# Tuning an Antibody Fv Against a Sulfur Carrier Protein

The target was the molybdopterin synthase sulfur carrier subunit from Flavobacterium.

Target sequence: MTIQIFGNLNDVVNKPFAVTYPVSVGAFKAILLQHFPELRSMSFQIAIDRQMNEDETLLLTENNEIALLPPFSGG

Starting antibody Fv, heavy chain (HC) and light chain (LC), each numbered sequentially from its first residue: VH: EVQLVESGGGLVQPGRSLRLSCAASGFTGDKTYMHWVRQVPGKGLEWVSGIDVDLGIVGYVKSVKGRFTISRDNAKNSLYLQMNSLRAEDTALYYCVKVDLDEDTGRMSASWGQGTLVTVSS VL: DIQMTQSPSTLSASVGDRVTITCRASQSVFDELAWYQQKPGKAPKFLIYKASNLDRGTPSRFSGSGDGTEFSLTISSLQPDDFATYYCLESYSSENTFGQGTKVEIK

Co-folded model of the target and the binder:
């Protein structure tokens, strides 16, 4: 299972970090912010299985495709 | 100059399906996003769906999730919106929008088509 | 969901006036905010990206400011071409959200 990091987020999320599954999206975000505090001042989104997700209660497993990316730009 | 031409709108009964198309041409930046935005005549704008063209990652407004599917045909340089289980509240002018980001300079541009009208009525 | 609220809903002004439109987000959208102009029967026109950057075709009398939850669009000296409806758009969230619009009318 691979967590993919896109765009300028690679400058911050630049080392491995451990995640134990299953984990909610909300808890996953908390782990990220603990390891990479600079993310608190950056705009980013999480996509699960190639779809943008804002449901923090969604439960992630090792079978999910997880991506961190800059937000969609509508302008 | 980016040009976008939407098609596929029309009058349909509730519960039916339509497929919207958007043919794109012209210059593109390093990073491209495409969107469908709708507008009820005389009302405001509502974002419906978007796609990160490079990554194939999609998003939807809650009211259409599970009913609408955004997709892109790279060979035809076309954007689609498959609209299933249409409801009266889906009646609107549907715009195709292309957003280009120059990752080196941070400059953005956005281009809109003129829209295709979808009317969902008994 | 992020709610975007524009103020005022309608604004009456004369040519030459300084006009300010505000947009408030229900939670921080950082600087991920754009402004669009729309005239009747036309597609929206892109004005400002990332809260304060003018699109290439946007006249210099337009300026944008703000970050977080409070944003504004200012027209320093209103011209006849500027009577239109203006929309803010946040693109921070996965569902991008337009404000309800502000119509700028001739007084």
């Amino acid at each position: 299972m691979t967590i993919q990091i896109f765009g300028n987020l690679n400058d911050v999320v630049n080392k491995p970090f451990a995640v134990t599954y299953p984990v909610s999206v909300g808890a996953f975000k908390a782990i990220l912010l603990q390891h990479f505090p600079e993310l608190r001042s950056m705009s980013f989104q999480i996509a699960i299985d190639r779809q943008m997700n804002e449901d923090e209660t969604l439960l992630l497993t090792e079978n999910n495709e997880i991506a961190l990316l800059p937000p969609f730009s509508g302008g | 100059e980016v040009q976008l031409v939407e098609s596929g709108g029309g009058l349909v009964q509730p519960g039916r399906s339509l497929r919207l198309s958007c043919a794109a041409s012209g210059f593109t930046g390093d990073k491209t996003y495409m969107h469908w935005v709708r507008q009820v005549p005389g009302k405001g704008l509502e974002w419906v769906s978007g796609i990160d063209v490079d990554l194939g990652i999609v998003g939807y407004v809650k009211s259409v999730k599970g009913r609408f599917t955004i997709s892109r045909d790279n060979a035809k340089n076309s954007l689609y919106l498959q609209m299933n289980s249409l409801r009266a509240e889906d009646t609107a002018l549907y715009y195709c929008v292309k957003v280009d980001l120059d990752e080196d300079t941070g400059r953005m541009s956005a281009s809109w088509g003129q829209g295709t009208l979808v009317t969902v009525s008994s | 969901d992020i709610q975007m609220t524009q103020s005022p809903s309608t604004l009456s002004a004369s040519v030459g006036d300084r006009v300010t439109i505000t947009c408030r987000a229900s939670q921080s959208v950082f600087d991920e905010l754009a402004w669009y102009q729309q005239k009747p029967g036309k597609a929206p026109k892109f004005l400002i990206y990332k809260a304060s950057n003018l699109d290439r075709g946007t006249p210099s009398r337009f300026s944008g400011s703000g970050d977080g939850t409070e944003f504004s669009l200012t027209i320093s000296s209103l011209q006849p071409d500027d009577f239109a409806t203006y929309y803010c758009l946040e693109s921070y969230s996965s569902e991008n959200t337009f404000g309800q619009g502000t119509k700028v009318e001739i007084k």

Nothing here was tested at the bench: the structures, and every statement about how a mutation affected binding, are a model's predictions.

## CDR-L1 and the light-chain framework

The first mutant carried two mutations, LC Glu32 to His in CDR-L1 and LC Tyr49 to Thr in the framework. The predicted effect was neutral, and the starting design remained the template. Glu32 had hydrogen-bonded to the target's Ser43 and rested against it. His32 kept that hydrogen bond, but its other contact moved to the target's Pro71, which LC Tyr92 now also touched. At position 49, the tyrosine had only grazed the target's Gly75, and the smaller threonine reached nothing steadily. Histidine is polar, as glutamate is, which may be why the link to Ser43 survived. Because the mutations came together, their separate effects cannot be told apart.

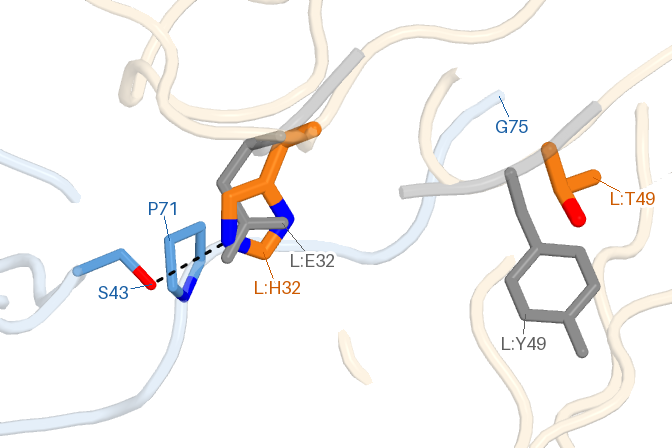
LC Glu32 to His and LC Tyr49 to Thr, with the old side chains in gray, the new ones in orange and target residues Ser43, Pro71 and Gly75 in blue. In every panel, a dashed line is a polar contact in that particular model; the text follows the consensus of the predictions, so the two can differ.

The next mutant returned to position 49 alone, with LC Tyr49 to Trp. It scored level with the template, which stayed in place. Tryptophan is a larger aromatic residue than tyrosine, yet it made the same marginal contact with the target's Gly75. Glycine has no side chain to offer a partner, so extra ring surface probably found little to hold here.

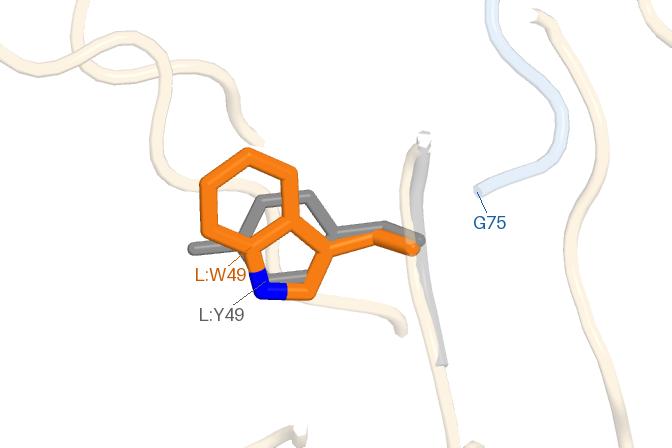
LC Tyr49 to Trp beside target residue Gly75.

## CDR-H1 beside the target's Phe72

In the following mutant, HC Tyr33 was changed to His. No real difference from the template was predicted, so the mutation was not carried forward. Tyr33 sat in CDR-H1 against the target's Phe72 and Ser73. His33, also aromatic, kept both contacts, and its side chain added a hydrogen bond to the backbone of Ser73. Elsewhere, HC Ile57 lost its contact with the target's Phe72, and LC Phe30 lost its contact with Ser43. The new hydrogen bond may simply have been offset by these losses.

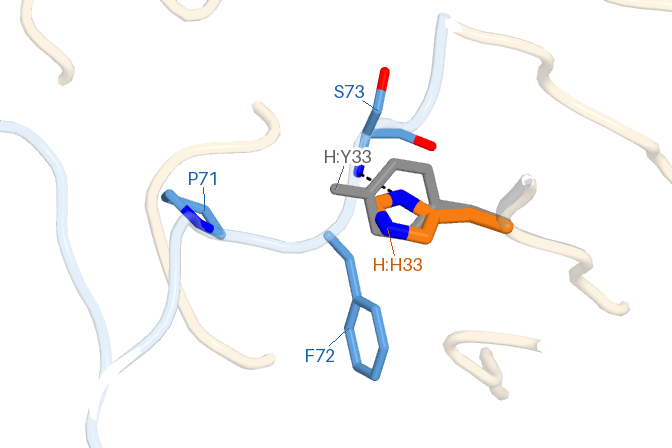
HC Tyr33 to His beside target residues Pro71, Phe72 and Ser73.

## CDR-L3 beside the target's Ser43

The next mutant carried LC Tyr92 to Glu. Its predicted effect was positive, and the mutant became the new template. In CDR-L3, Tyr92 had rested against the target's Ser43 while its own backbone hydrogen-bonded to Gln45. Glu92 kept both of these and added a hydrogen bond to Ser43. In exchange, LC Glu32 lost its hydrogen bond to the same serine, so Ser43 changed partners rather than gaining one. A charged, polar side chain plausibly suits the serine hydroxyl, but the contacts explain the gain only in part.

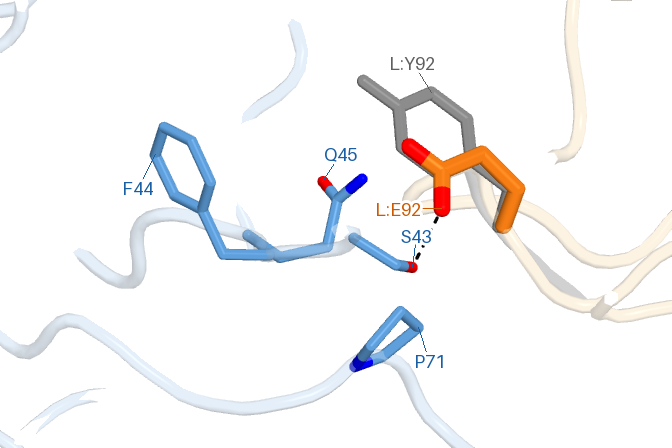
LC Tyr92 to Glu beside target residues Ser43, Phe44, Gln45 and Pro71.

## CDR-H2, CDR-L1 and the light-chain framework

With LC Glu92 now in the template, the next mutant carried HC Gly59 to Lys. It scored below the template and was set aside. Gly59, in CDR-H2, lay at the edge of the target's Met52 and Phe72, and Lys59 made firm contact with both. Two hydrogen bonds also appeared: one from the backbone of LC Ser93 to the target's Gln45, and one from the side chain of LC Asn96 to the backbone of Phe72. Against these gains, HC Tyr60 lost its contact with the target's Gln51, and LC Glu92 no longer rested against Ser43. Glycine is the smallest residue, so the added bulk may have disturbed its neighbors. More contact at the mutated position did not mean a better predicted interface.

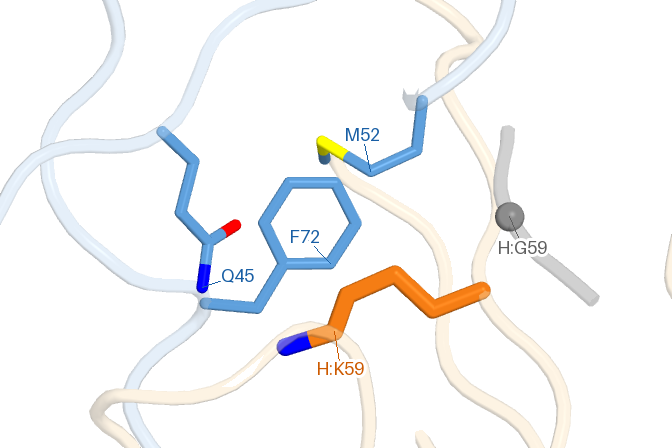
HC Gly59 to Lys beside target residues Gln45, Met52 and Phe72.

Two mutations came together in the next mutant, HC Gly56 to Asp and LC Phe30 to Gly. The predicted effect was neutral, and the template did not change. Asp56, in CDR-H2, was no closer to the target's Arg50 than the glycine had been; opposite charges were present, but no salt bridge formed. In CDR-L1, Phe30 had covered the target's Ser41, Met42 and Ser43, and Gly30, with no side chain, gave up all three. Losing that much surface might be expected to cost something, but any cost was either small or hidden by the mutation at position 56.

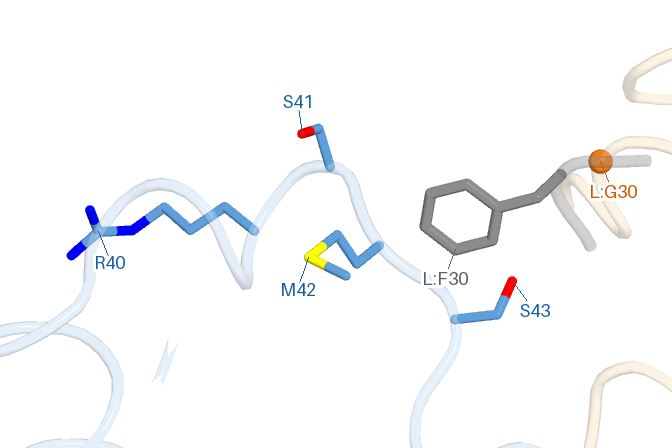
LC Phe30 to Gly beside target residues Arg40, Ser41, Met42 and Ser43.

LC Tyr49 to Phe came next. This mutant ranked about even with the template, which was kept. Phenylalanine preserves the aromatic ring and lacks only the hydroxyl, yet the contact with the target's Gly75 became marginal. The backbone of LC Ser94 gained a hydrogen bond to the target's Gln45, while the backbone of HC Leu55 lost one to Arg50. One backbone bond gained for one lost is consistent with a level result.

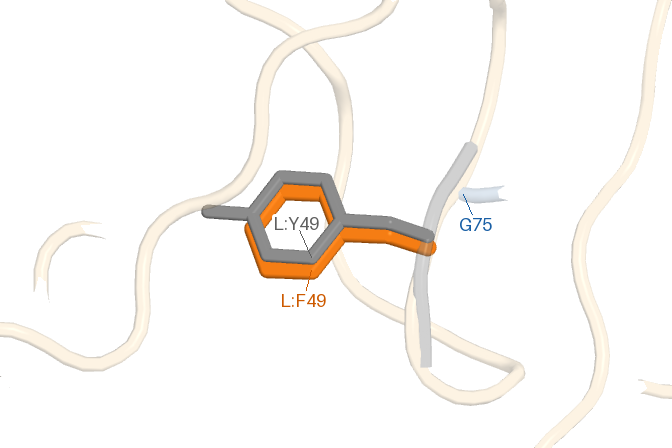
LC Tyr49 to Phe beside target residue Gly75.

The next mutant replaced LC Phe30 with Ile. Again the predicted effect was neutral, and the template stood. Isoleucine is nonpolar like phenylalanine but smaller, and it only skimmed the target's Ser41, Met42 and Ser43, where the phenylalanine had made full contact. With no second mutation to confuse matters, the result suggests that the ring's contacts contributed little to predicted binding.

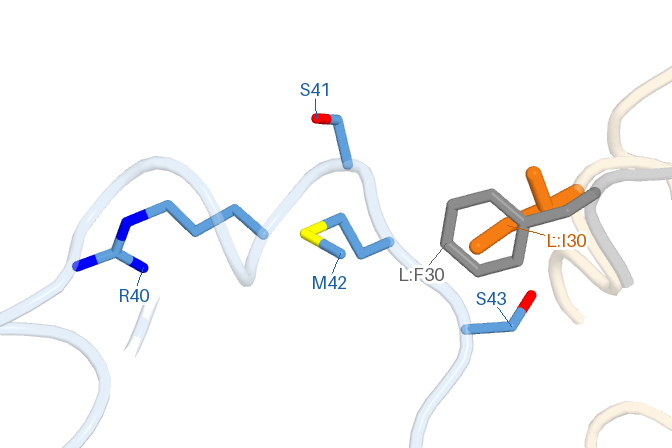
LC Phe30 to Ile beside target residues Arg40, Ser41, Met42 and Ser43.

HC Gly59 to Ile was then modeled. The mutant scored below the template and was not kept. Like lysine before it, isoleucine made firm contact with the target's Met52 and Phe72, and the same two hydrogen bonds appeared from LC Ser93 and LC Asn96. HC Ile57 shifted its contacts, gaining Gln51 and losing Met52. HC Tyr60 again lost Gln51, and LC Glu92 lost its hydrogen bond to Ser43. Lysine is charged and isoleucine is not, so size, which both add, is the likelier source of the trouble.

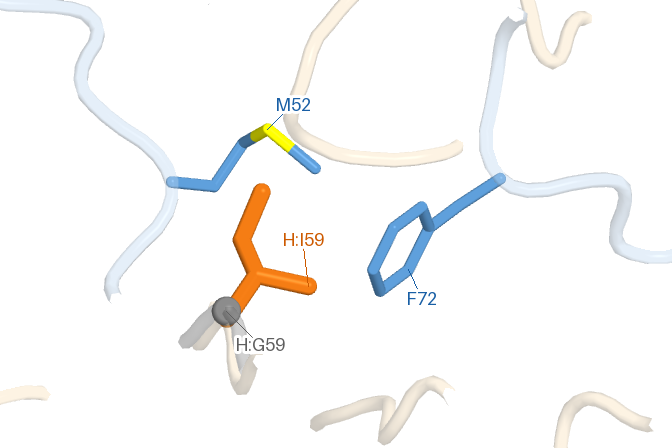
HC Gly59 to Ile beside target residues Met52 and Phe72.

## CDR-L2 and the outer edges of CDR-H2 and CDR-L1

The next mutation was LC Ser52 to Thr, in CDR-L2. It left the prediction essentially unchanged, and the template with it. Neither the serine nor the threonine had a steady contact with the target. The two side chains are also alike, both small and carrying a hydroxyl, so a neutral result is unsurprising.

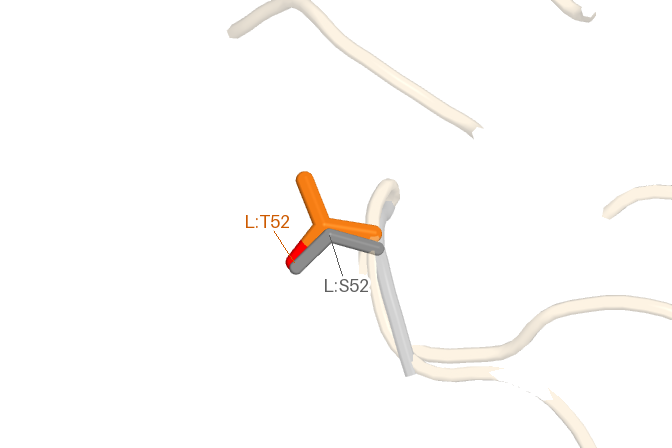
LC Ser52 to Thr, with no target residue close enough to be drawn.

HC Gly56 to Asn followed, this time as a single mutation. The mutant was predicted to be on a par with the template, and nothing was carried forward. Asn56 stayed at the margin of the target's Arg50, just as the glycine had. It is polar but uncharged, and it formed no hydrogen bond there. The position seems too peripheral for a modest side chain to matter much.

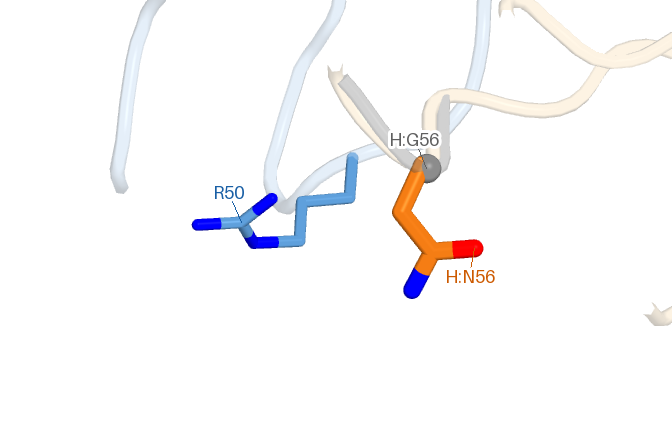
HC Gly56 to Asn beside target residue Arg50.

In the next mutant, LC Phe30 became Thr. The predicted effect was neutral once more, and the phenylalanine remained in the template. Threonine gave up the broad contact with the target's Ser41, Met42 and Ser43 but formed a hydrogen bond to Ser43. A small polar residue can pair with a serine in a way phenylalanine cannot, and that may have made up for the lost surface. Isoleucine, however, broke even without any such bond, so the compensation may not have been needed.

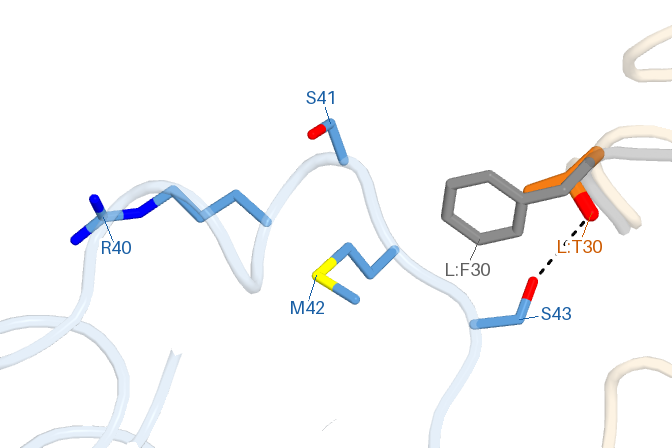
LC Phe30 to Thr beside target residues Arg40, Ser41, Met42 and Ser43.

## CDR-L1 and CDR-L3 between the target's Ser43 and Pro71

The next mutant combined LC Glu32 to Arg with LC Glu92 to Asp. Its predicted effect was positive, and both mutations entered the template. Glu32 had by then only a marginal contact with the target's Ser43. Arg32 turned to Pro71 instead, resting against it and hydrogen-bonding through its side chain to that residue's backbone. Asp92, shorter than glutamate but with the same charge, gave up some contact with Ser43 yet kept the hydrogen bond to it, along with its own backbone bond to Gln45. The backbone of LC Ser94 also gained a hydrogen bond to Gln45. Arginine's long, polar side chain offers a plausible reason for the new link to Pro71, but the improvement belongs to the pair and cannot be assigned to either mutation.

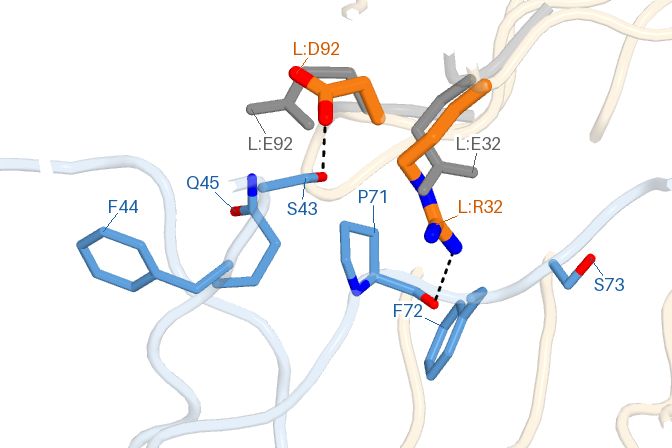
LC Glu32 to Arg and LC Glu92 to Asp beside target residues Ser43, Phe44, Gln45, Pro71, Phe72 and Ser73.

Both positions changed again in the next mutant, with LC Arg32 to Tyr and LC Asp92 to His. It scored below the template, which kept its arginine and aspartate. Tyr32 touched the target's Ser43 and Pro71 but lost arginine's hydrogen bond to the Pro71 backbone. His92 retained the hydrogen bond to Ser43 and the backbone bond to Gln45, and even gained contact with Ser43. HC His35 and LC Ser94 picked up contacts with the target's Gly74 and Met52, while the backbone pairing between LC Lys50 and Gly75 disappeared. The lost hydrogen bonds may outweigh the added surface, though here too the two mutations cannot be separated.

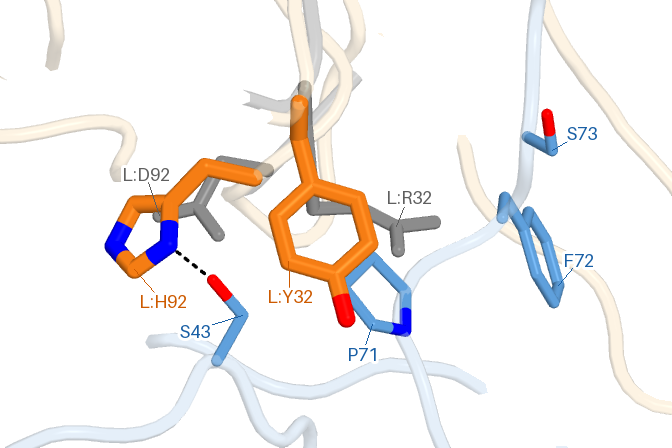
LC Arg32 to Tyr and LC Asp92 to His beside target residues Ser43, Pro71, Phe72 and Ser73.

## CDR-L3 beside the target's Phe72, Ser73 and Gly74

LC Asn96 to Leu was the next mutation. The predicted effect was positive, and Leu96 joined Arg32 and Asp92 in the template. Asn96 had sat near the end of CDR-L3, at the fringe of the target's Phe72, Ser73 and Gly74, and the leucine touched the same three residues just as lightly. The one listed gain was nearby, where the side chain of LC Ser91 formed a hydrogen bond to the backbone of Gly74. A nonpolar side chain is a reasonable neighbor for Phe72, but such light contacts do not fully account for the improvement.

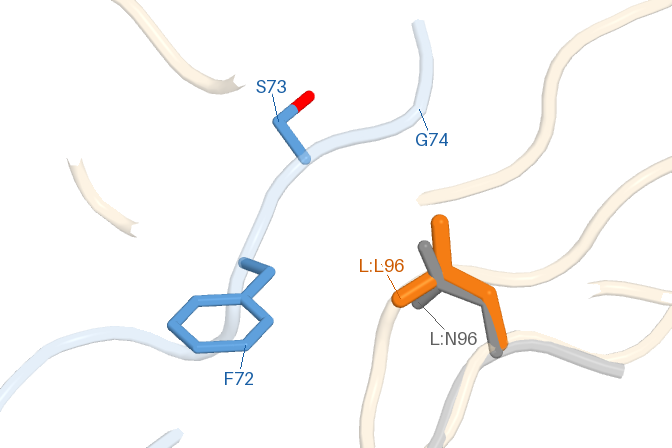
LC Asn96 to Leu beside target residues Phe72, Ser73 and Gly74.

The next mutant cut the same side chain back, with LC Leu96 to Ala. It scored far below the template, and the leucine was retained. Alanine had no steady contact with the target, and the salt bridge between HC Lys62 and the target's Glu54 was lost as well. Alanine is nonpolar like leucine but much smaller, so the missing bulk probably mattered. Even so, the leucine's direct contacts were slight, and they do not explain so large a drop.

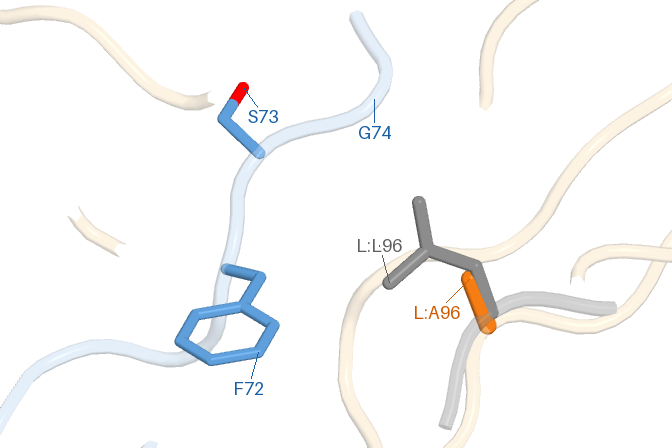
LC Leu96 to Ala beside target residues Phe72, Ser73 and Gly74.

LC Leu96 to Val tested an intermediate size. The predicted effect was negative, and the template held. Valine kept only a light touch on the target's Phe72, losing Ser73 and Gly74. HC Ile57 lost its contact with Phe72, and the salt bridge from HC Lys62 to Glu54 was again missing. Valine is nonpolar but smaller than leucine, which again points to size as well as polarity.

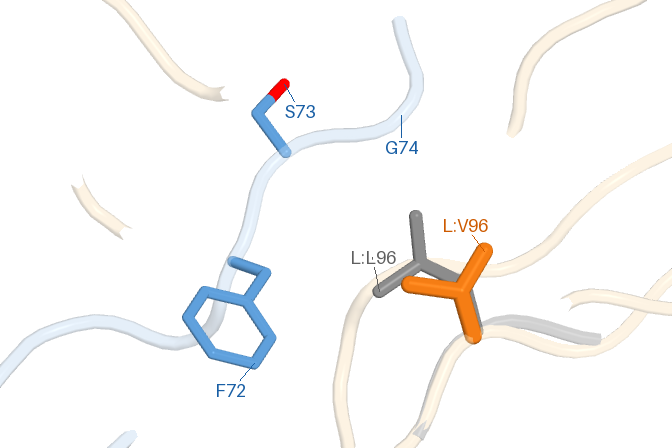
LC Leu96 to Val beside target residues Phe72, Ser73 and Gly74.

## CDR-H1 beside the target's C-terminal tail

The next mutant carried HC His35 to Asn. It scored below the template and was not adopted. Both side chains hydrogen-bonded to the backbone of the target's Ser73, so that bond alone did not secure the result. HC Val99 gained contact with Gly75, but LC Tyr49 lost its contact with that glycine, and LC Lys50 lost its backbone pairing there. Asparagine is smaller than histidine and not aromatic, and may have supported the surrounding contacts less well.

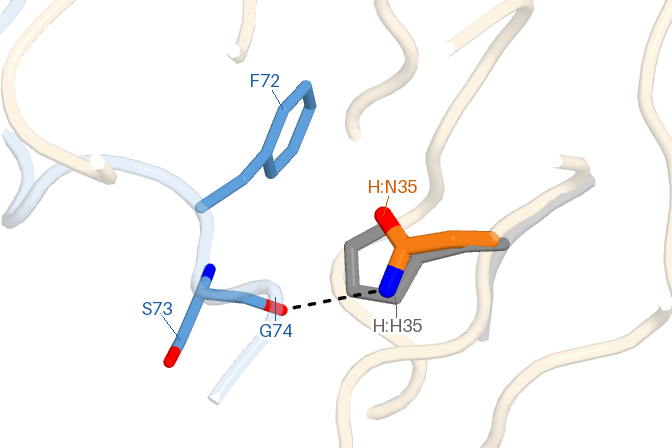
HC His35 to Asn beside target residues Phe72, Ser73 and Gly74.

## The final design

The best design overall was therefore the last template, which differs from the starting antibody by LC Glu32 to Arg, LC Tyr92 to Asp and LC Asn96 to Leu. It scored far above the start, and its interface was modeled with confidence.

Final design, HC and LC: VH: EVQLVESGGGLVQPGRSLRLSCAASGFTGDKTYMHWVRQVPGKGLEWVSGIDVDLGIVGYVKSVKGRFTISRDNAKNSLYLQMNSLRAEDTALYYCVKVDLDEDTGRMSASWGQGTLVTVSS VL: DIQMTQSPSTLSASVGDRVTITCRASQSVFDRLAWYQQKPGKAPKFLIYKASNLDRGTPSRFSGSGDGTEFSLTISSLQPDDFATYYCLESDSSELTFGQGTKVEIK

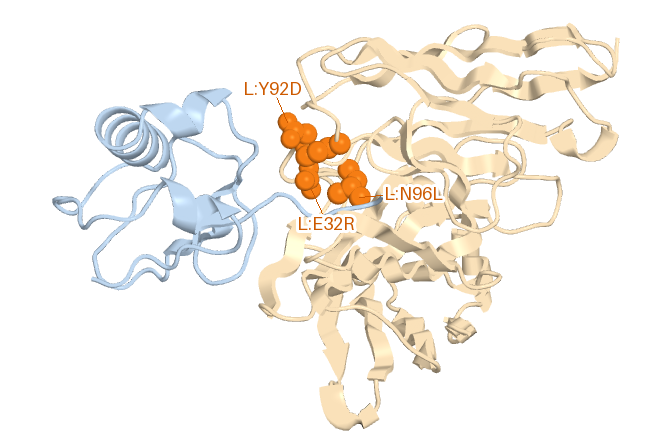
The whole final complex, with the target in pale blue, the binder in pale orange and the side chains that differ from the start as orange spheres.

## What this target wants from a binder

The predictions favor a binder that surrounds the target's C-terminal tail, Pro71 to Gly75, while holding the neighboring strand residues. In the final model, HC Tyr33, Trp47 and Ile57 gather around Phe72, and Ile57 also reaches Ala47, Met52 and Leu69. These places call for aromatic or nonpolar side chains, although histidine did as well as tyrosine at HC 33. HC Val58 pairs through its backbone with Arg50 and Met52. At HC 35, histidine was favored over asparagine, even though both could bond to the Ser73 backbone.

On the light chain, position 92 faces Ser43 and favored an acid: glutamate was predicted to improve on tyrosine by itself. Aspartate did well only alongside Arg32, so that pair is best treated as a unit. Arginine at LC 32 offers a polar reach to the Pro71 backbone. Position 96 favored leucine over asparagine, valine and alanine, which suggests a side chain that is both nonpolar and large enough.

The clearest thing to avoid is filling HC Gly59, where a charged and an uncharged side chain both lowered the prediction despite making new contacts. HC 56 and LC 30, 49 and 52 tolerated every change modeled, some of them only in combination, so they appear to be poor places to look for large gains. Finally, the target's Glu54 is paired with HC Lys62 but already has LC Asp1 and Glu95 nearby. General chemistry advises against adding more negative charge there, though no mutation tested that directly.